# A minibinder for glycine cleavage system H protein

The binder covered a patch of strands and neighbouring loops on glycine cleavage system H protein from Bifidobacteriaceae, where acidic side chains lay beside exposed aromatic and aliphatic ones.

Target sequence: MDSNEIGFDTGSATDGGVDPFGSPSADSGARAGRTGIRTGKSGNTADSIDMPEELSYSEDHVWVDTSVSPAVLGITAYAADKMGSLVYIDFPAEGDHVRAGDEALEVESAKAISPVPVPVDGTVRYINNAADEDPEIVNNDPYGEGWLIKIELDDDEPELLDSEQYAKIVKKQ

Starting binder sequence: SKELYKFLIQHRINTLGELIKKNIKNKGIIEKALKDLKELYYNVKDIDDEDELKIILKILYALNKIVKAQ

The binder had three helices. Helix 1 lay across target Glu106, Glu108, Ala110 and Ile113, while helix 3 faced target Tyr88, Asp90 and Asp132. All structures and binding outcomes were computed, not measured. Each candidate was built on and compared with the template, the best design up to that point.

## 1. T15Y

On this prediction, T15Y would make binding weaker. Binder Thr15, on helix 1, had only grazed target Asp90, and the tyrosine candidate could not be placed reliably. So marginal a contact explained little, although the ring may have been too bulky for the site.

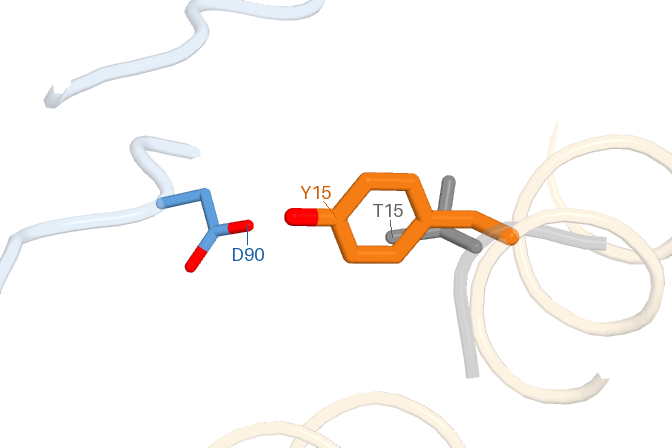
T15Y, with the old side chain in gray, the new one in orange and target Asp90 in blue. Only one of the repeated predictions is pictured each time, with dashes for its possible hydrogen bonds; the description keeps to bonds found in a majority of the models.

## 2. H11K and K68Y

The binder received H11K and K68Y, and the predicted outcome was a steep decline in binding. Binder His11 had hydrogen-bonded to target Glu106 and rested against Ile113. On helix 3, binder Lys68 had formed a salt bridge with target Asp90 and a hydrogen bond to the Phe91 backbone. No dependable complex emerged, and either substitution could have been responsible.

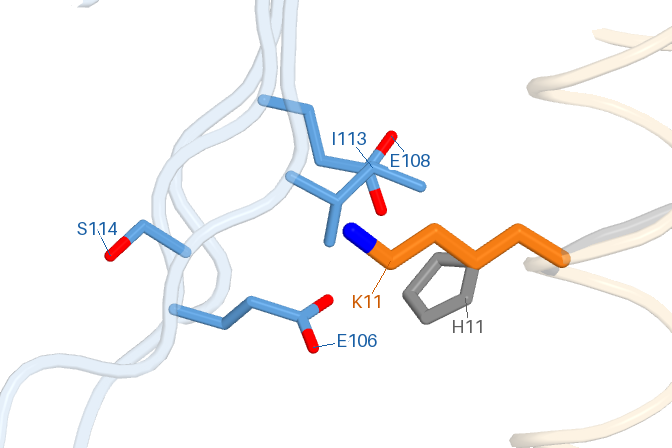
H11K laid onto the template's pose, with target Glu106, Glu108 and Ile113.

## 3. L8M

The L8M candidate was a keeper, predicted to bind better, and became the template. Binder Leu8, on helix 1, had touched target Glu108 and Ile113, whereas methionine kept only the Ile113 contact. The contacts did not explain the gain, though a flexible, unbranched side chain may have fitted this spot more easily.

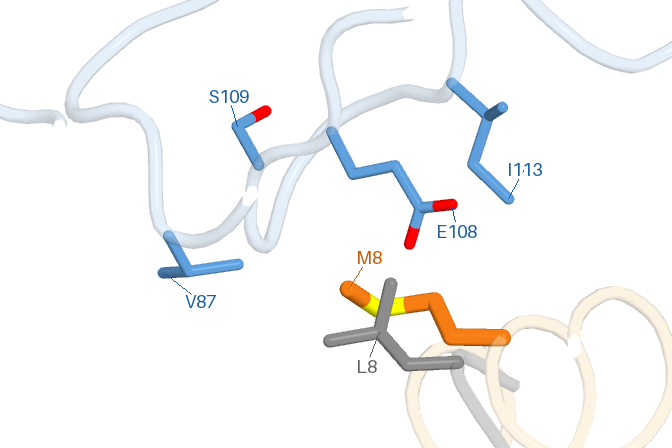
L8M with target Val87, Glu108, Ser109 and Ile113.

## 4. Y61F

As modelled, Y61F would make binding far weaker. Binder Tyr61, on helix 3, had leaned on target Tyr88 and hydrogen-bonded to Glu108. Phenylalanine kept the ring and removed only the hydroxyl, yet the binder's placement became uncertain. This suggested that the bond to Glu108 was an important anchor.

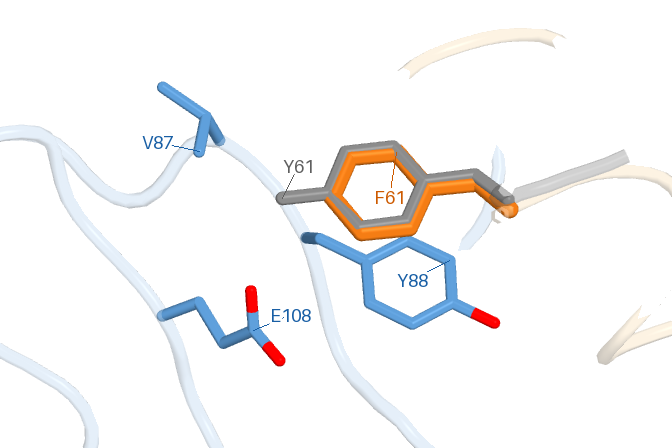
Y61F laid onto the template's pose, with target Val87, Tyr88 and Glu108.

## 5. H11N

The substitution H11N was made, and computed binding fell sharply. No convincing arrangement replaced the one in which binder His11 met target Glu106 and Ile113. Asparagine can form hydrogen bonds, but it is shorter and has no ring, so it probably could not supply both the reach and the packing of histidine.

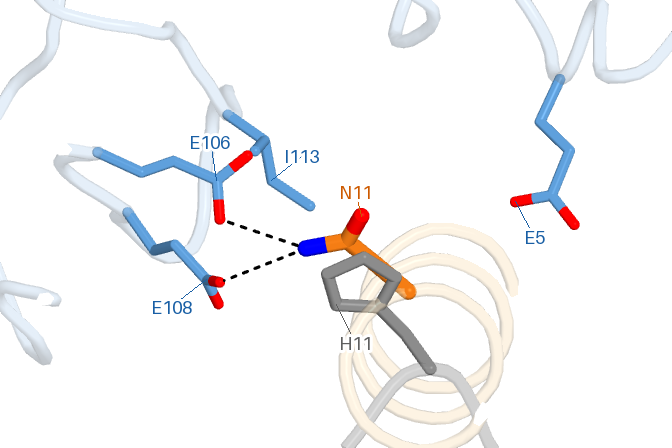
H11N with target Glu5, Glu106, Glu108 and Ile113.

## 6. Y5K and K68M

The candidate with Y5K and K68M was dropped, with much worse binding expected. Binder Tyr5, on helix 1, had only brushed target Ala110, while binder Lys68 had engaged target Asp90 and the Phe91 backbone. Methionine lacks the charged amine behind those interactions, making K68M the likelier cause. However, the new pose was unreliable and neither substitution was tested alone.

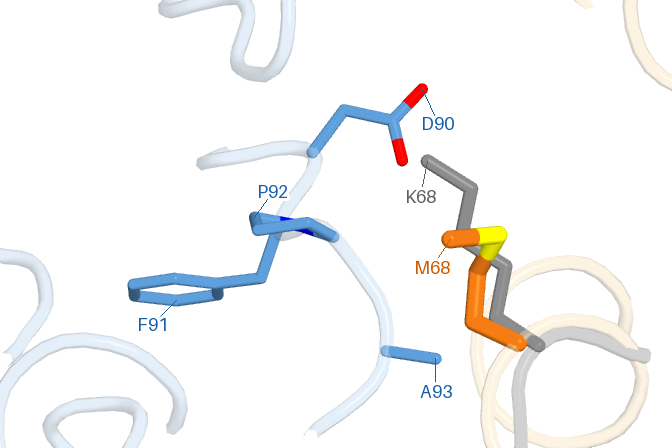
K68M laid onto the template's pose, with target Asp90, Phe91, Pro92 and Ala93.

## 7. M8L and H11K

Together, M8L and H11K would make binding much weaker, according to the prediction. The first restored the less favored leucine beside target Ile113, and the second removed the histidine bonded to target Glu106. The binder found no clear position. Both candidates carrying Lys11 fared badly, hinting that positive charge could not stand in for the ring, although each had a second substitution.

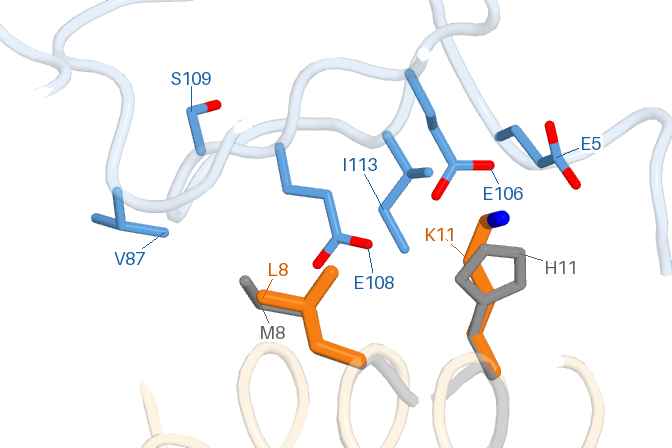
H11K and M8L laid onto the template's pose, with target residues including Glu106, Glu108 and Ile113.

## 8. Y61I and K65Y

Helix 3 received Y61I and K65Y, and the outcome was a large decline in predicted binding. Binder Lys65 had lain along target Tyr88 and formed a salt bridge with Asp132. The pair removed that charge as well as the Tyr61 hydroxyl that reached target Glu108. The modelled complex was too uncertain to interpret, and the two effects could not be separated.

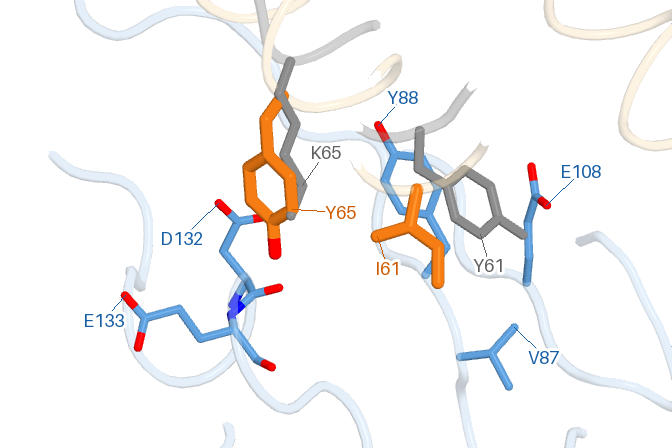
K65Y and Y61I laid onto the template's pose, with target residues including Tyr88, Glu108 and Asp132.

## 9. R12P and Y61L

The candidate with R12P and Y61L was set aside, predicted to bind far worse. Binder Arg12 had contacted target Tyr88 and formed salt bridges with Asp90, Glu106 and Glu108. Proline removed that charge and may have distorted helix 1, while leucine could not replace the binder's Tyr61 hydrogen bond. Either could have accounted for the lack of a trustworthy pose.

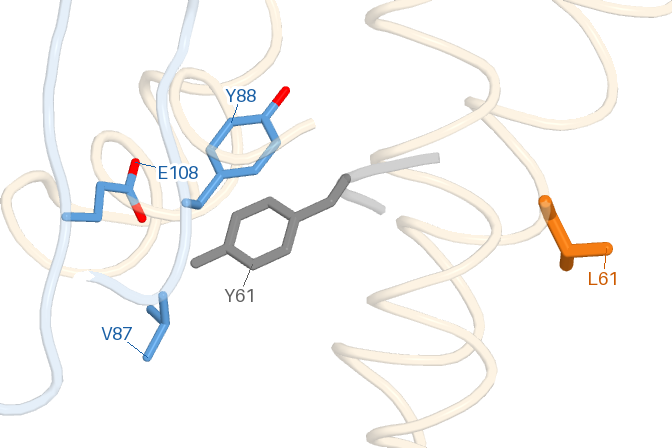
Y61L laid onto the template's pose, with target Val87, Tyr88 and Glu108.

## 10. L4M

On this prediction, L4M would make binding far stronger. Binder Leu4, near the start of helix 1, had contacted target Ala110 and Lys111. Methionine kept these contacts and extended to Ala112 and Ile113, while binder Met8 picked up target Ser109. The longer, flexible side chain seemingly followed the target's loop into the adjoining strand. L4M joined L8M in the template.

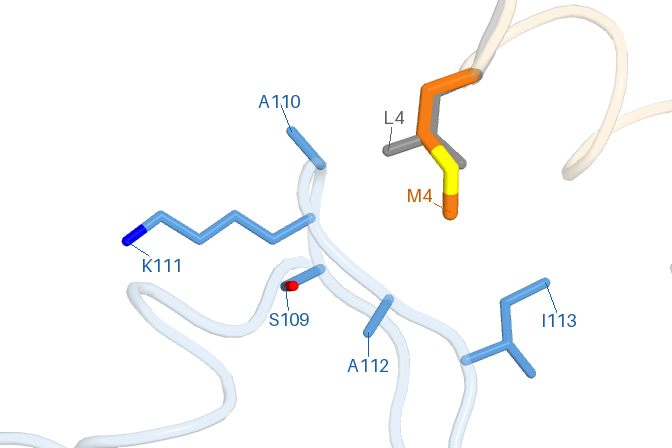
L4M with target Ser109, Ala110, Lys111, Ala112 and Ile113.

## 11. T15K and N26D

The substitutions T15K and N26D were made, and modelled binding improved, so both entered the template. Binder position 15 traded a faint contact with target Asp90 for an equally faint one with Glu106. Position 26, in a binder loop, had no lasting contact before or after.

The pose shifted: binder Phe7 gained target Asp15, binder Asn64 lost its hydrogen bond to target Asp90, and binder Met4 now lay against target Gly17 and Ala112. Lysine may have suited the acidic surroundings, but neither substitution could be credited alone.

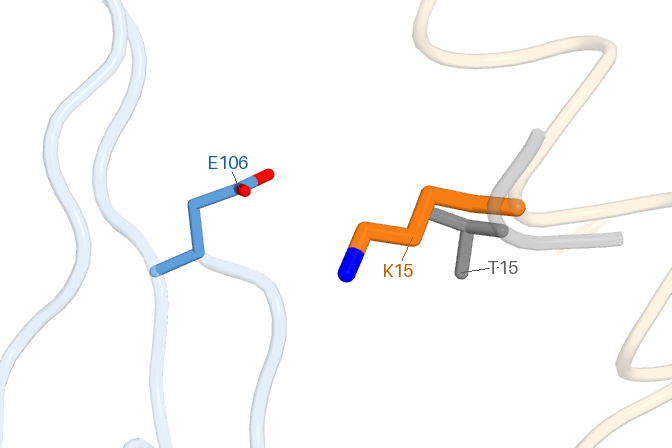
T15K with target Glu106, the old binder laid onto the new pose.

## 12. K38Y and N64E

The candidate with K38Y and N64E was dropped, with weaker binding predicted. On helix 2, tyrosine lost the contact that binder Lys38 had made with target Asn4. On helix 3, Glu64 kept the hydrogen bond to target Tyr88 but brought a negative charge close to Asp90. Repulsion was a plausible cause, although the pose also moved, bringing binder Met4 back against target Ile113.

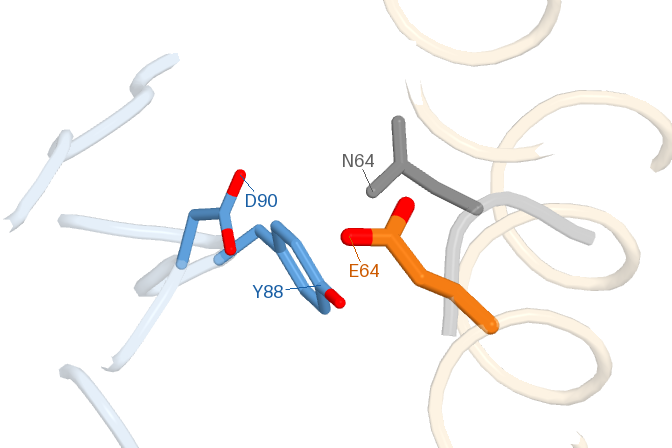
N64E with target Tyr88 and Asp90.

## 13. M8I and Y41R

As computed, M8I with Y41R would make binding far weaker. Binder Met8 had spanned target Ser109, Ala110 and Ile113, but isoleucine reached only Ile113. Position 41, on helix 2, made no consistent contact with either side chain. The binder shifted, its Met4 meeting target Val18 and its Asn64 losing the bond to target Tyr88. A poorer fit of the branched isoleucine seemed likely, though Y41R may have contributed.

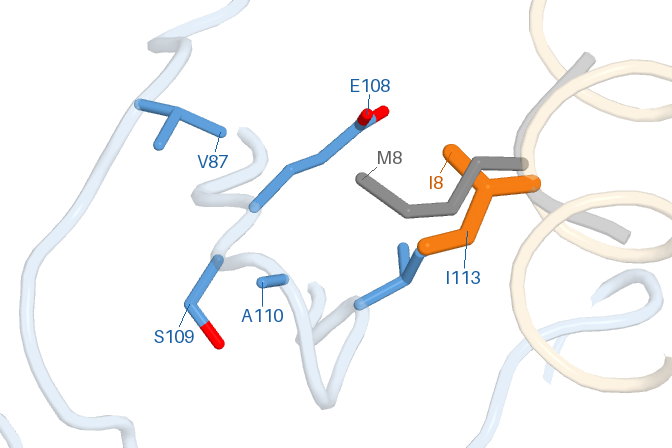
M8I with target Val87, Glu108, Ser109, Ala110 and Ile113.

## 14. L34F

Helix 2 received L34F, and predicted binding was essentially unchanged, so the template kept leucine. Binder Leu34 had rested on target Phe8, while phenylalanine made no persistent contact. That contact therefore appeared to contribute little.

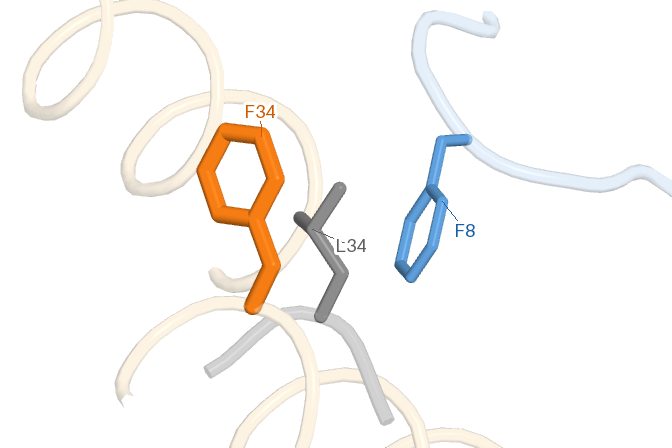
L34F with target Phe8.

## 15. M4E

The M4E candidate was discarded, expected to bind far worse. Binder Met4 had nestled against target Gly17 and Ala112, whereas glutamate only skimmed Arg34, Ala110 and Lys111. The pose changed, and binder Phe7 lost target Asp15. Despite the basic residues nearby, this site apparently favored nonpolar packing over a carboxylate.

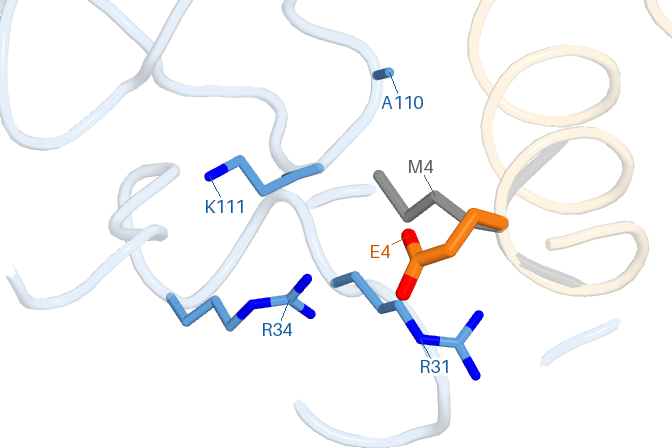
M4E with target Arg31, Arg34, Ala110 and Lys111, the old binder laid onto the new pose.

## 16. N14W and N64I

On this prediction, N14W with N64I would make binding much weaker. Binder Asn14, on helix 1, had lightly touched target Ile6, Phe8 and Gly11, and tryptophan grazed only Phe8. Isoleucine at binder position 64 could not keep the hydrogen bond to target Tyr88.

Binder Lys15 gained a salt bridge with target Asp90, but binder Phe7 lost target Asp15 and binder Lys65 lost its bond to the target's Asp132 backbone. The losses probably outweighed the gain, with each substitution's share unresolved.

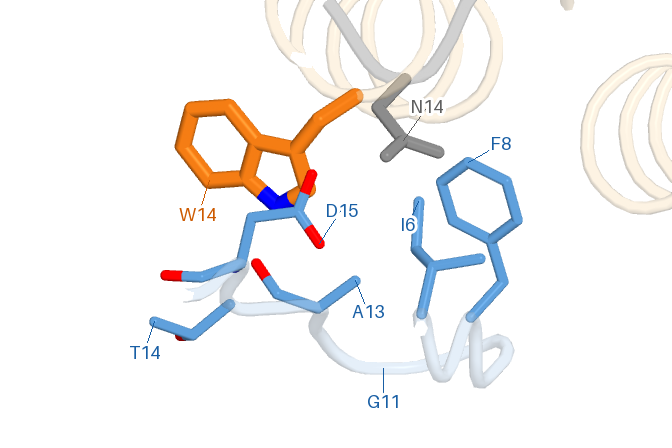
N14W with target residues including Ile6, Phe8 and Gly11.

## The best design and what the target favored

The best design carried L4M, L8M, T15K and N26D. It was predicted to bind far better than the start, with a confidently modelled interface.

Final binder sequence: SKEMYKFMIQHRINKLGELIKKNIKDKGIIEKALKDLKELYYNVKDIDDEDELKIILKILYALNKIVKAQ

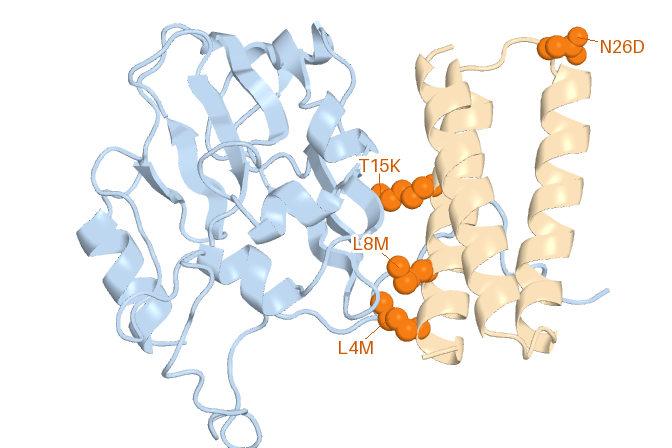
The final complex, with the target in pale blue, the binder in pale orange and side chains that differ from the start as orange spheres.

The predictions favored a binder that met the target's acidic patch with positive charges and well-placed hydrogen bonds. Single substitutions gave the clearest support to binder His11, against target Glu106 and Ile113, and binder Tyr61, with its hydroxyl on target Glu108. Binder Arg12 bridged the acidic cluster, while Asn64, Lys65 and Lys68 engaged target Tyr88, Asp132 and Asp90, respectively. The case for these four rested on contacts and paired substitutions.

Along target Ser109 to Ile113, the predictions preferred flexible, nonpolar methionine to leucine at binder positions 4 and 8, with binder Phe7 covering target Ile113 and the loop from Ala13 to Gly17. Position 34 on helix 2 tolerated phenylalanine. The predictions argued against losing the His11 ring or the Tyr61 hydroxyl, and against glutamate at position 4 or tyrosine at 15. Less certainly, they disfavored isoleucine at 8, proline at 12, an acid at 64 and removal of the interface lysines on helix 3.